# Nanobody mutations against sulfur reduction protein DsrE

The target was sulfur reduction protein DsrE: MADHHYLDNEEKSVVIVMTSGPSTAHRCATPFYIGAILASMEAEVSIFFTMEAVKLAQKGVAESFAAMEGGKTIIEFIRDAKAAGVKLYLCKPAMPGYKLTESDIIEEVDEIANASKMADLILACDKSMFF

The starting nanobody, numbered sequentially along its chain, was: EVQVVESGGGLVQPGGSLRLSCAASGFSLGDSGRAVAWYRQAPGNQHERVAIIFSIGIAFYRDSVKGRFTISRDNAKNTGYLQMNSLKSEDTAVYYCATTIFDPKDGGKVQTYWGQGTQVTVSS

Every structure and binding effect described here was computed rather than measured.

## Ser55 to Arg

Changing Ser55 to Arg in the nanobody's CDR2 gave a large predicted loss of binding. The serine had hydrogen-bonded to target Asp80 through both its backbone and its side chain, whereas the mutant could not be placed reliably. Arginine can pair with aspartate, but it was probably too long for so close an approach.

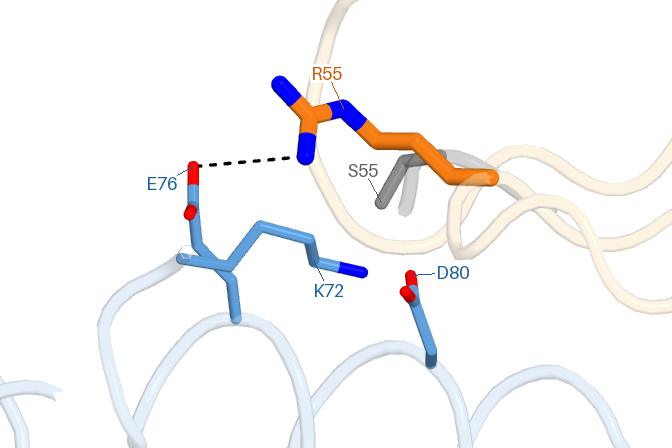
Ser55 to Arg, with the old side chain in gray, the new one in orange, and target Lys72, Glu76 and Asp80 in blue. Dashes in these pictures mark polar contacts in a single prediction; some don't hold up in repeat predictions, and the text doesn't count them.

## Phe54 to Leu

The CDR2 mutant Phe54 to Leu was predicted to bind worse than the starting design. The phenyl ring had rested against Asp80 and Ala84 on a target helix, and with leucine the binding mode became uncertain. Leucine kept the hydrophobic character but presumably could not reproduce the ring's fit.

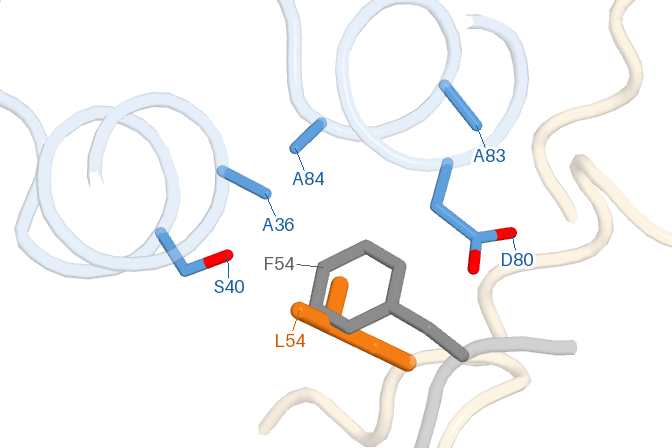
Phe54 to Leu, with target Ala36, Ser40, Asp80, Ala83 and Ala84.

## Ser32 to Lys

With Ser32 to Lys in CDR1, the nanobody was predicted to bind much more weakly. Ser32 had touched target Glu76 and Arg79 and formed a hydrogen bond with the latter. No dependable complex emerged for the mutant, but a long side chain may have been unable to occupy the place of that compact hydroxyl.

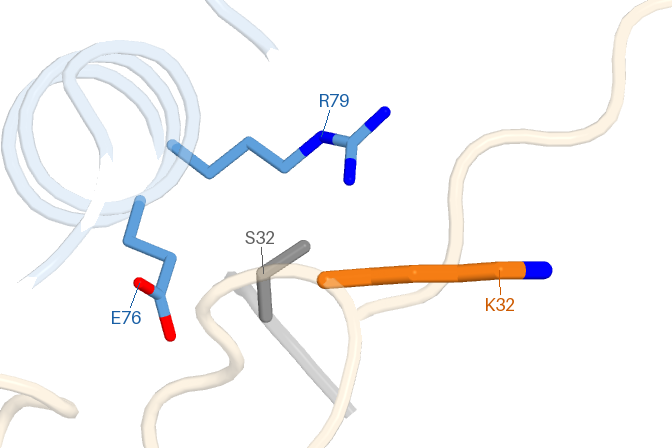
Ser32 to Lys, with target Glu76 and Arg79.

## Phe54 to Ile

A large predicted loss followed the nanobody mutation Phe54 to Ile. Its position on the target was unresolved, so no replacement for the ring's contacts with target Asp80 and Ala84 could be identified. Isoleucine branches closer to the backbone than leucine, which may explain why it was the poorer substitute.

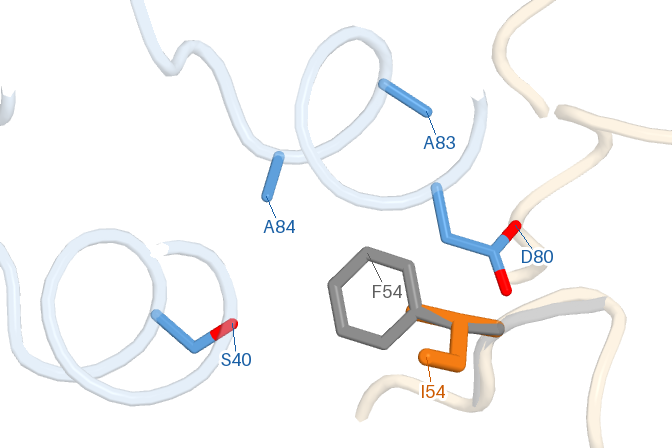
Phe54 to Ile, overlaid on the earlier design's pose, with target Ser40, Asp80, Ala83 and Ala84.

## Ser55 to Lys

The nanobody carrying Ser55 to Lys was predicted to bind far worse, leaving the start as the best design so far. Like arginine, lysine yielded no trustworthy arrangement in place of the serine's hydrogen bonds to target Asp80. Together, these mutants suggested that small size mattered more here than complementary charge.

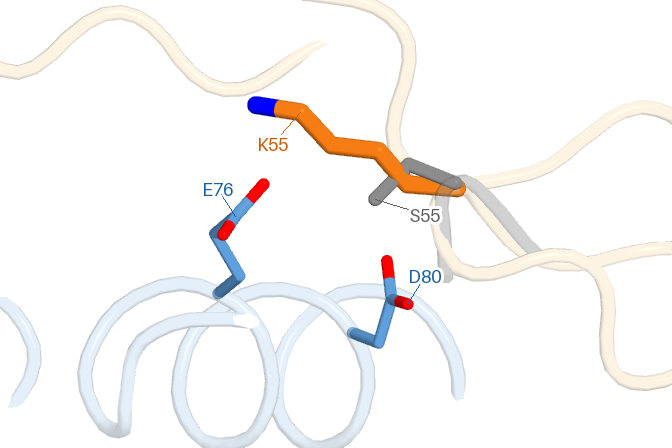
Ser55 to Lys, overlaid on the earlier design's pose, with target Glu76 and Asp80.

## Phe102 to Tyr

In CDR3, Phe102 to Tyr brought a predicted gain and was carried forward. Phenylalanine had lain against target Arg79, Lys82 and Glu108. Tyrosine kept those contacts, reached target Ala83 and added a hydrogen bond to Glu108, a loop residue. The site probably suited a ring that could lie along the carbon stems of charged side chains while offering a hydroxyl to the carboxylate.

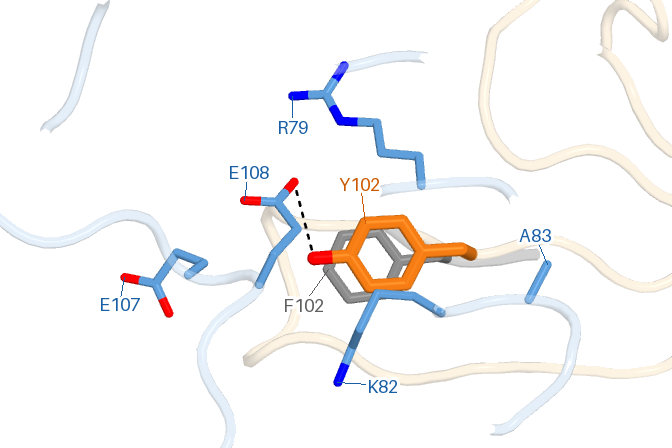
Phe102 to Tyr, with target Arg79, Lys82, Ala83, Glu107 and Glu108.

## Ser32 to Asp

Introducing Ser32 to Asp into the Tyr102 design caused a large predicted loss. The serine's hydrogen bond to target Arg79 might have become a salt bridge, but the mutant had no well-defined binding mode. Repulsion from target Glu76 was one possible cause. Since lysine had also fared badly, this site beside opposite charges appeared to favor a small, neutral residue.

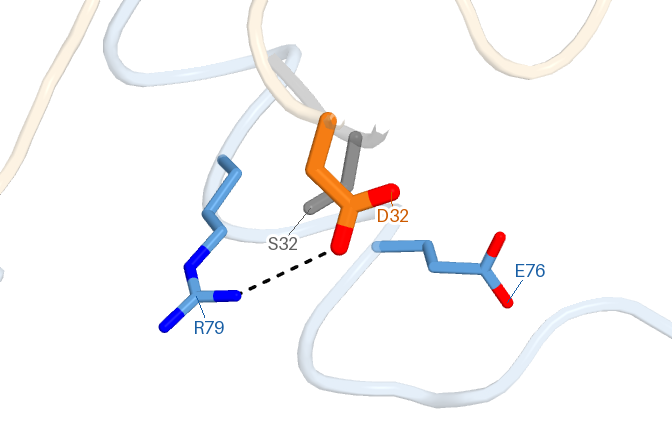
Ser32 to Asp, with target Glu76 and Arg79.

## Tyr102 to Leu

The Tyr102 to Leu mutant was predicted to bind much more weakly than the best design so far. Its contacts could not be assigned with confidence. Leucine lacked both the ring that had met target Arg79, Lys82 and Ala83 and the hydroxyl for target Glu108, and either absence could have contributed.

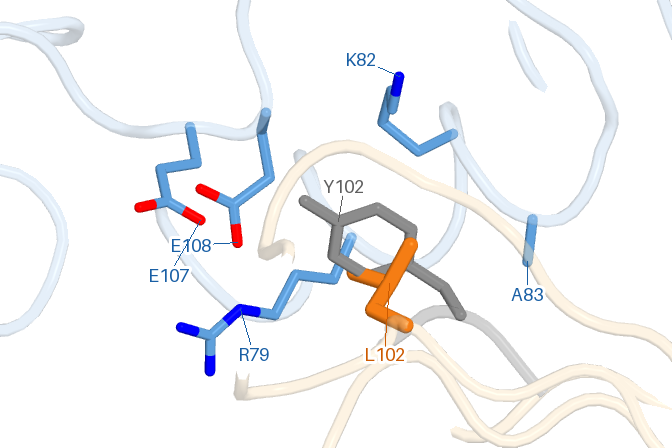
Tyr102 to Leu, with target Arg79, Lys82, Ala83, Glu107 and Glu108.

## Phe60 to Tyr

With Phe60 to Tyr in CDR2, the nanobody was predicted to bind more tightly, and the mutation joined Tyr102 in the best design so far. Phenylalanine had touched target Ser40, while tyrosine lay against Ile37 and Met41 in the same helical region. No new hydrogen bond appeared, so the benefit may have come from better seating of the ring on these hydrophobic side chains.

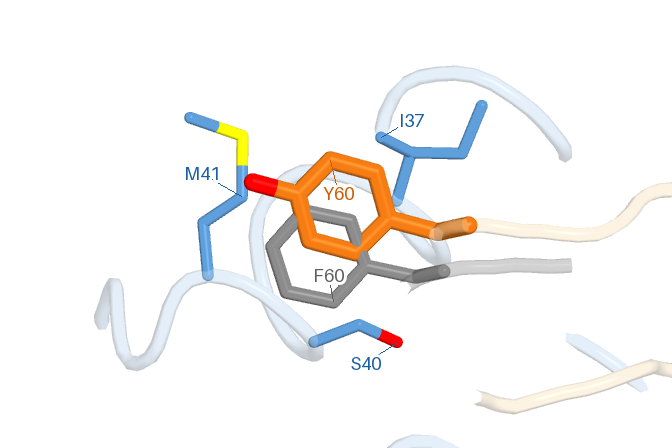
Phe60 to Tyr, with target Ile37, Ser40 and Met41.

## Phe54 to Thr

Mutating nanobody Phe54 to Thr produced a large predicted loss. In the best design so far, the ring touched target Ala36 as well as Asp80 and Ala84. The mutant's placement was uncertain, but a short, polar, branched side chain seemed unlikely to span that patch.

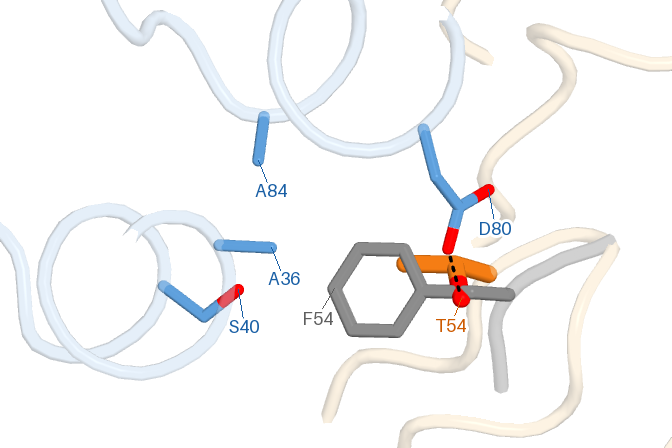
Phe54 to Thr, with target Ala36, Ser40, Asp80 and Ala84.

## Tyr60 to Glu

The nanobody bearing Tyr60 to Glu was predicted to bind far worse. Glutamate still touched target Ile37 but lost Met41, and a new contact between nanobody Phe54 and target Ser40 did not compensate. The likely cost lay in removing a broad ring and setting a charge against a hydrophobic surface. Tyr60 was retained.

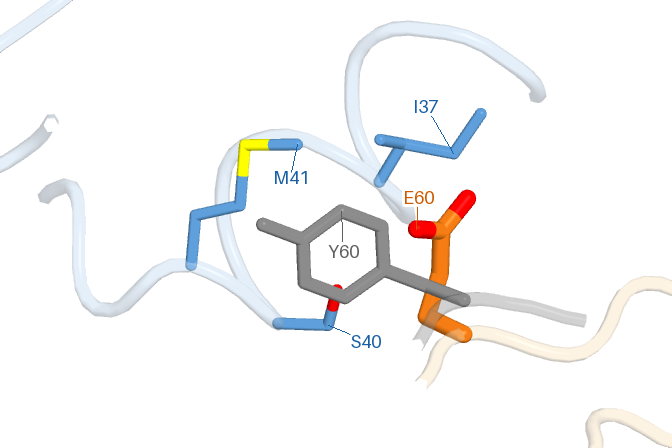
Tyr60 to Glu, with target Ile37, Ser40 and Met41.

## Ile56 to Thr

The CDR2 mutant Ile56 to Thr was predicted to bind better and became the best design so far. Threonine preserved the contacts with target Lys72, Glu76, Phe77 and Asp80, including the backbone hydrogen bond to Asp80, and added a side-chain bond to that aspartate. Nearby, nanobody Ile58 gained a contact with target Phe77. Threonine probably helped by keeping isoleucine's branched shape while giving the carboxylate a polar partner.

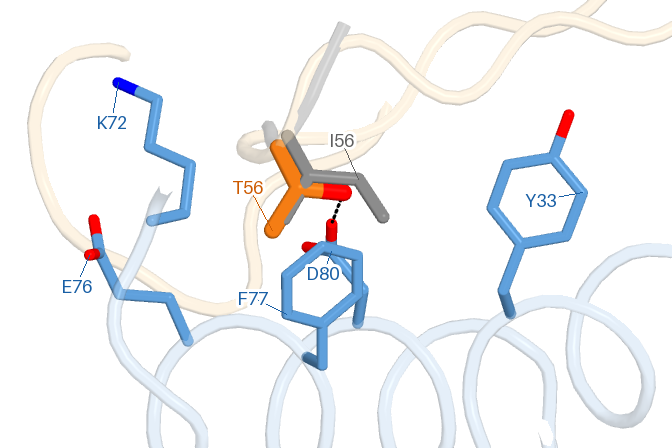
Ile56 to Thr, with target Tyr33, Lys72, Glu76, Phe77 and Asp80.

## Phe54 to Tyr

For Phe54 to Tyr, made in the Thr56 design, the outcome was a large predicted loss. No reliable complex showed what became of the ring's contacts with target Ala36, Asp80 and Ala84. Because only a hydroxyl had been added, the site may have lacked either room or a suitable partner for it.

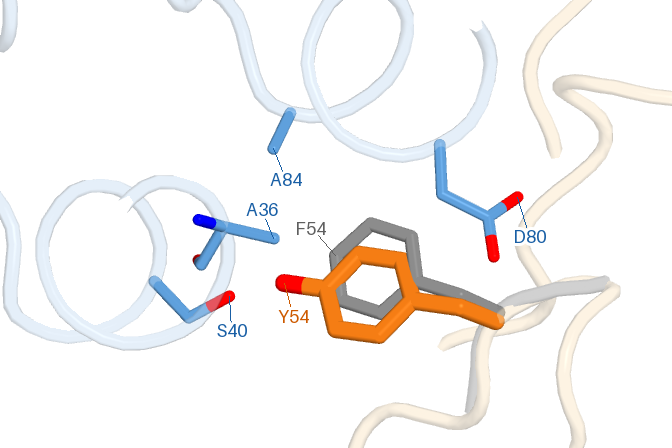
Phe54 to Tyr, overlaid on the earlier design's pose, with target Ala36, Ser40, Asp80 and Ala84.

## Tyr102 to Leu, alongside Thr56 and Tyr60

In the nanobody that now carried Thr56 and Tyr60, Tyr102 to Leu again gave a large predicted loss. This time its contacts were defined: leucine stayed against target Arg79 and Lys82 but lost Ala83 and Glu108, including the hydrogen bond. It apparently covered only part of the surface that tyrosine had reached.

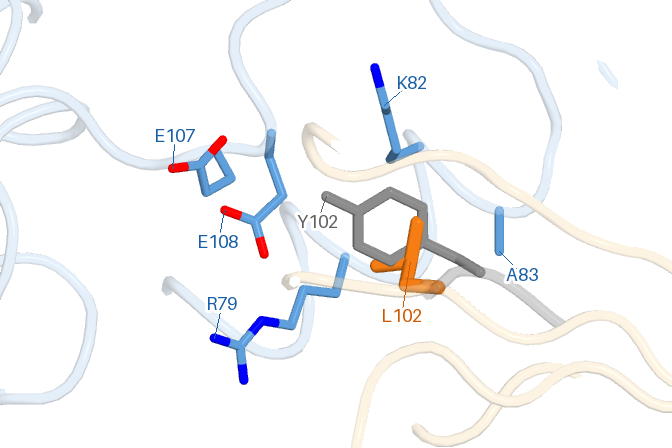
Tyr102 to Leu, with target Arg79, Lys82, Ala83, Glu107 and Glu108.

## Tyr102 to Ser

After the mutation Tyr102 to Ser, the nanobody was predicted to bind much more weakly, so tyrosine stayed. Serine made no lasting contact with the target, and nanobody Tyr60 also lost its contact with target Ile37. A hydroxyl seemed to be of little use without a ring to carry it toward target Glu108.

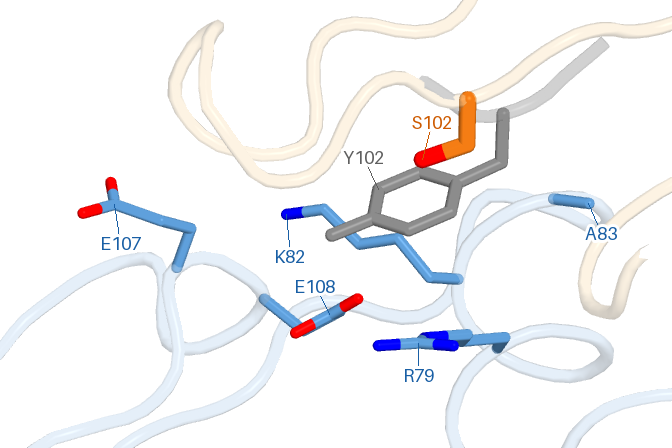
Tyr102 to Ser, with target Arg79, Lys82, Ala83, Glu107 and Glu108.

## Ile56 to Thr, Phe60 to Tyr and Phe102 to Tyr together

The best design overall combined these three mutations. It was predicted to bind far better than the start, and its interface was modelled with confidence.

Its sequence was: EVQVVESGGGLVQPGGSLRLSCAASGFSLGDSGRAVAWYRQAPGNQHERVAIIFSTGIAYYRDSVKGRFTISRDNAKNTGYLQMNSLKSEDTAVYYCATTIYDPKDGGKVQTYWGQGTQVTVSS

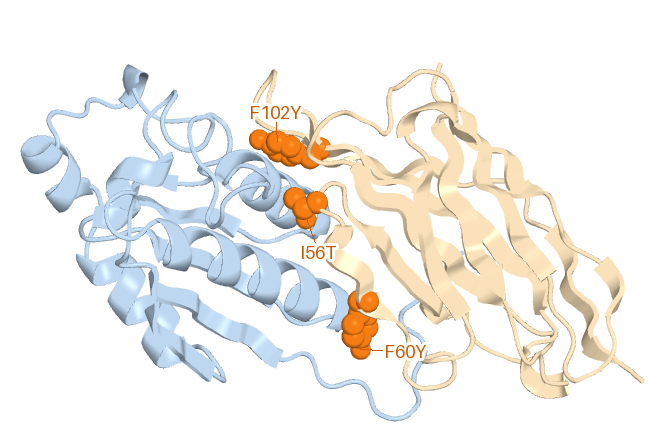
The whole final complex, with the target in pale blue, the nanobody in pale orange, and its Thr56, Tyr60 and Tyr102 side chains as orange spheres.

The predictions favored small, neutral, polar residues against the target's helical Glu76, Arg79 and Asp80. In the final complex, nanobody Ser32 hydrogen-bonded to Arg79, while Asp80 accepted bonds from the backbones of nanobody Ser55 and Thr56 and from the Thr56 hydroxyl.

They also favored three specific aromatic residues on the nanobody. Phe54 covered target Ala36, Asp80 and Ala84; Tyr60 met target Ile37, Ser40 and Met41; and Tyr102 lay across target Arg79, Lys82 and Ala83 while bonding to Glu108. Other nanobody residues contributed contacts but were never varied: framework Arg49 bonded to the backbone of target Ser40, Ile58 touched target Tyr33, Ile37 and Phe77, and Thr100 touched target Ala83.

On the binder, the predictions argued against long cations at position 55, either charge at 32, an acid at 60, and leucine or serine at 102. At 54, every replacement tried was predicted to weaken binding, even the change from phenylalanine to tyrosine that had been favored at 60 and 102.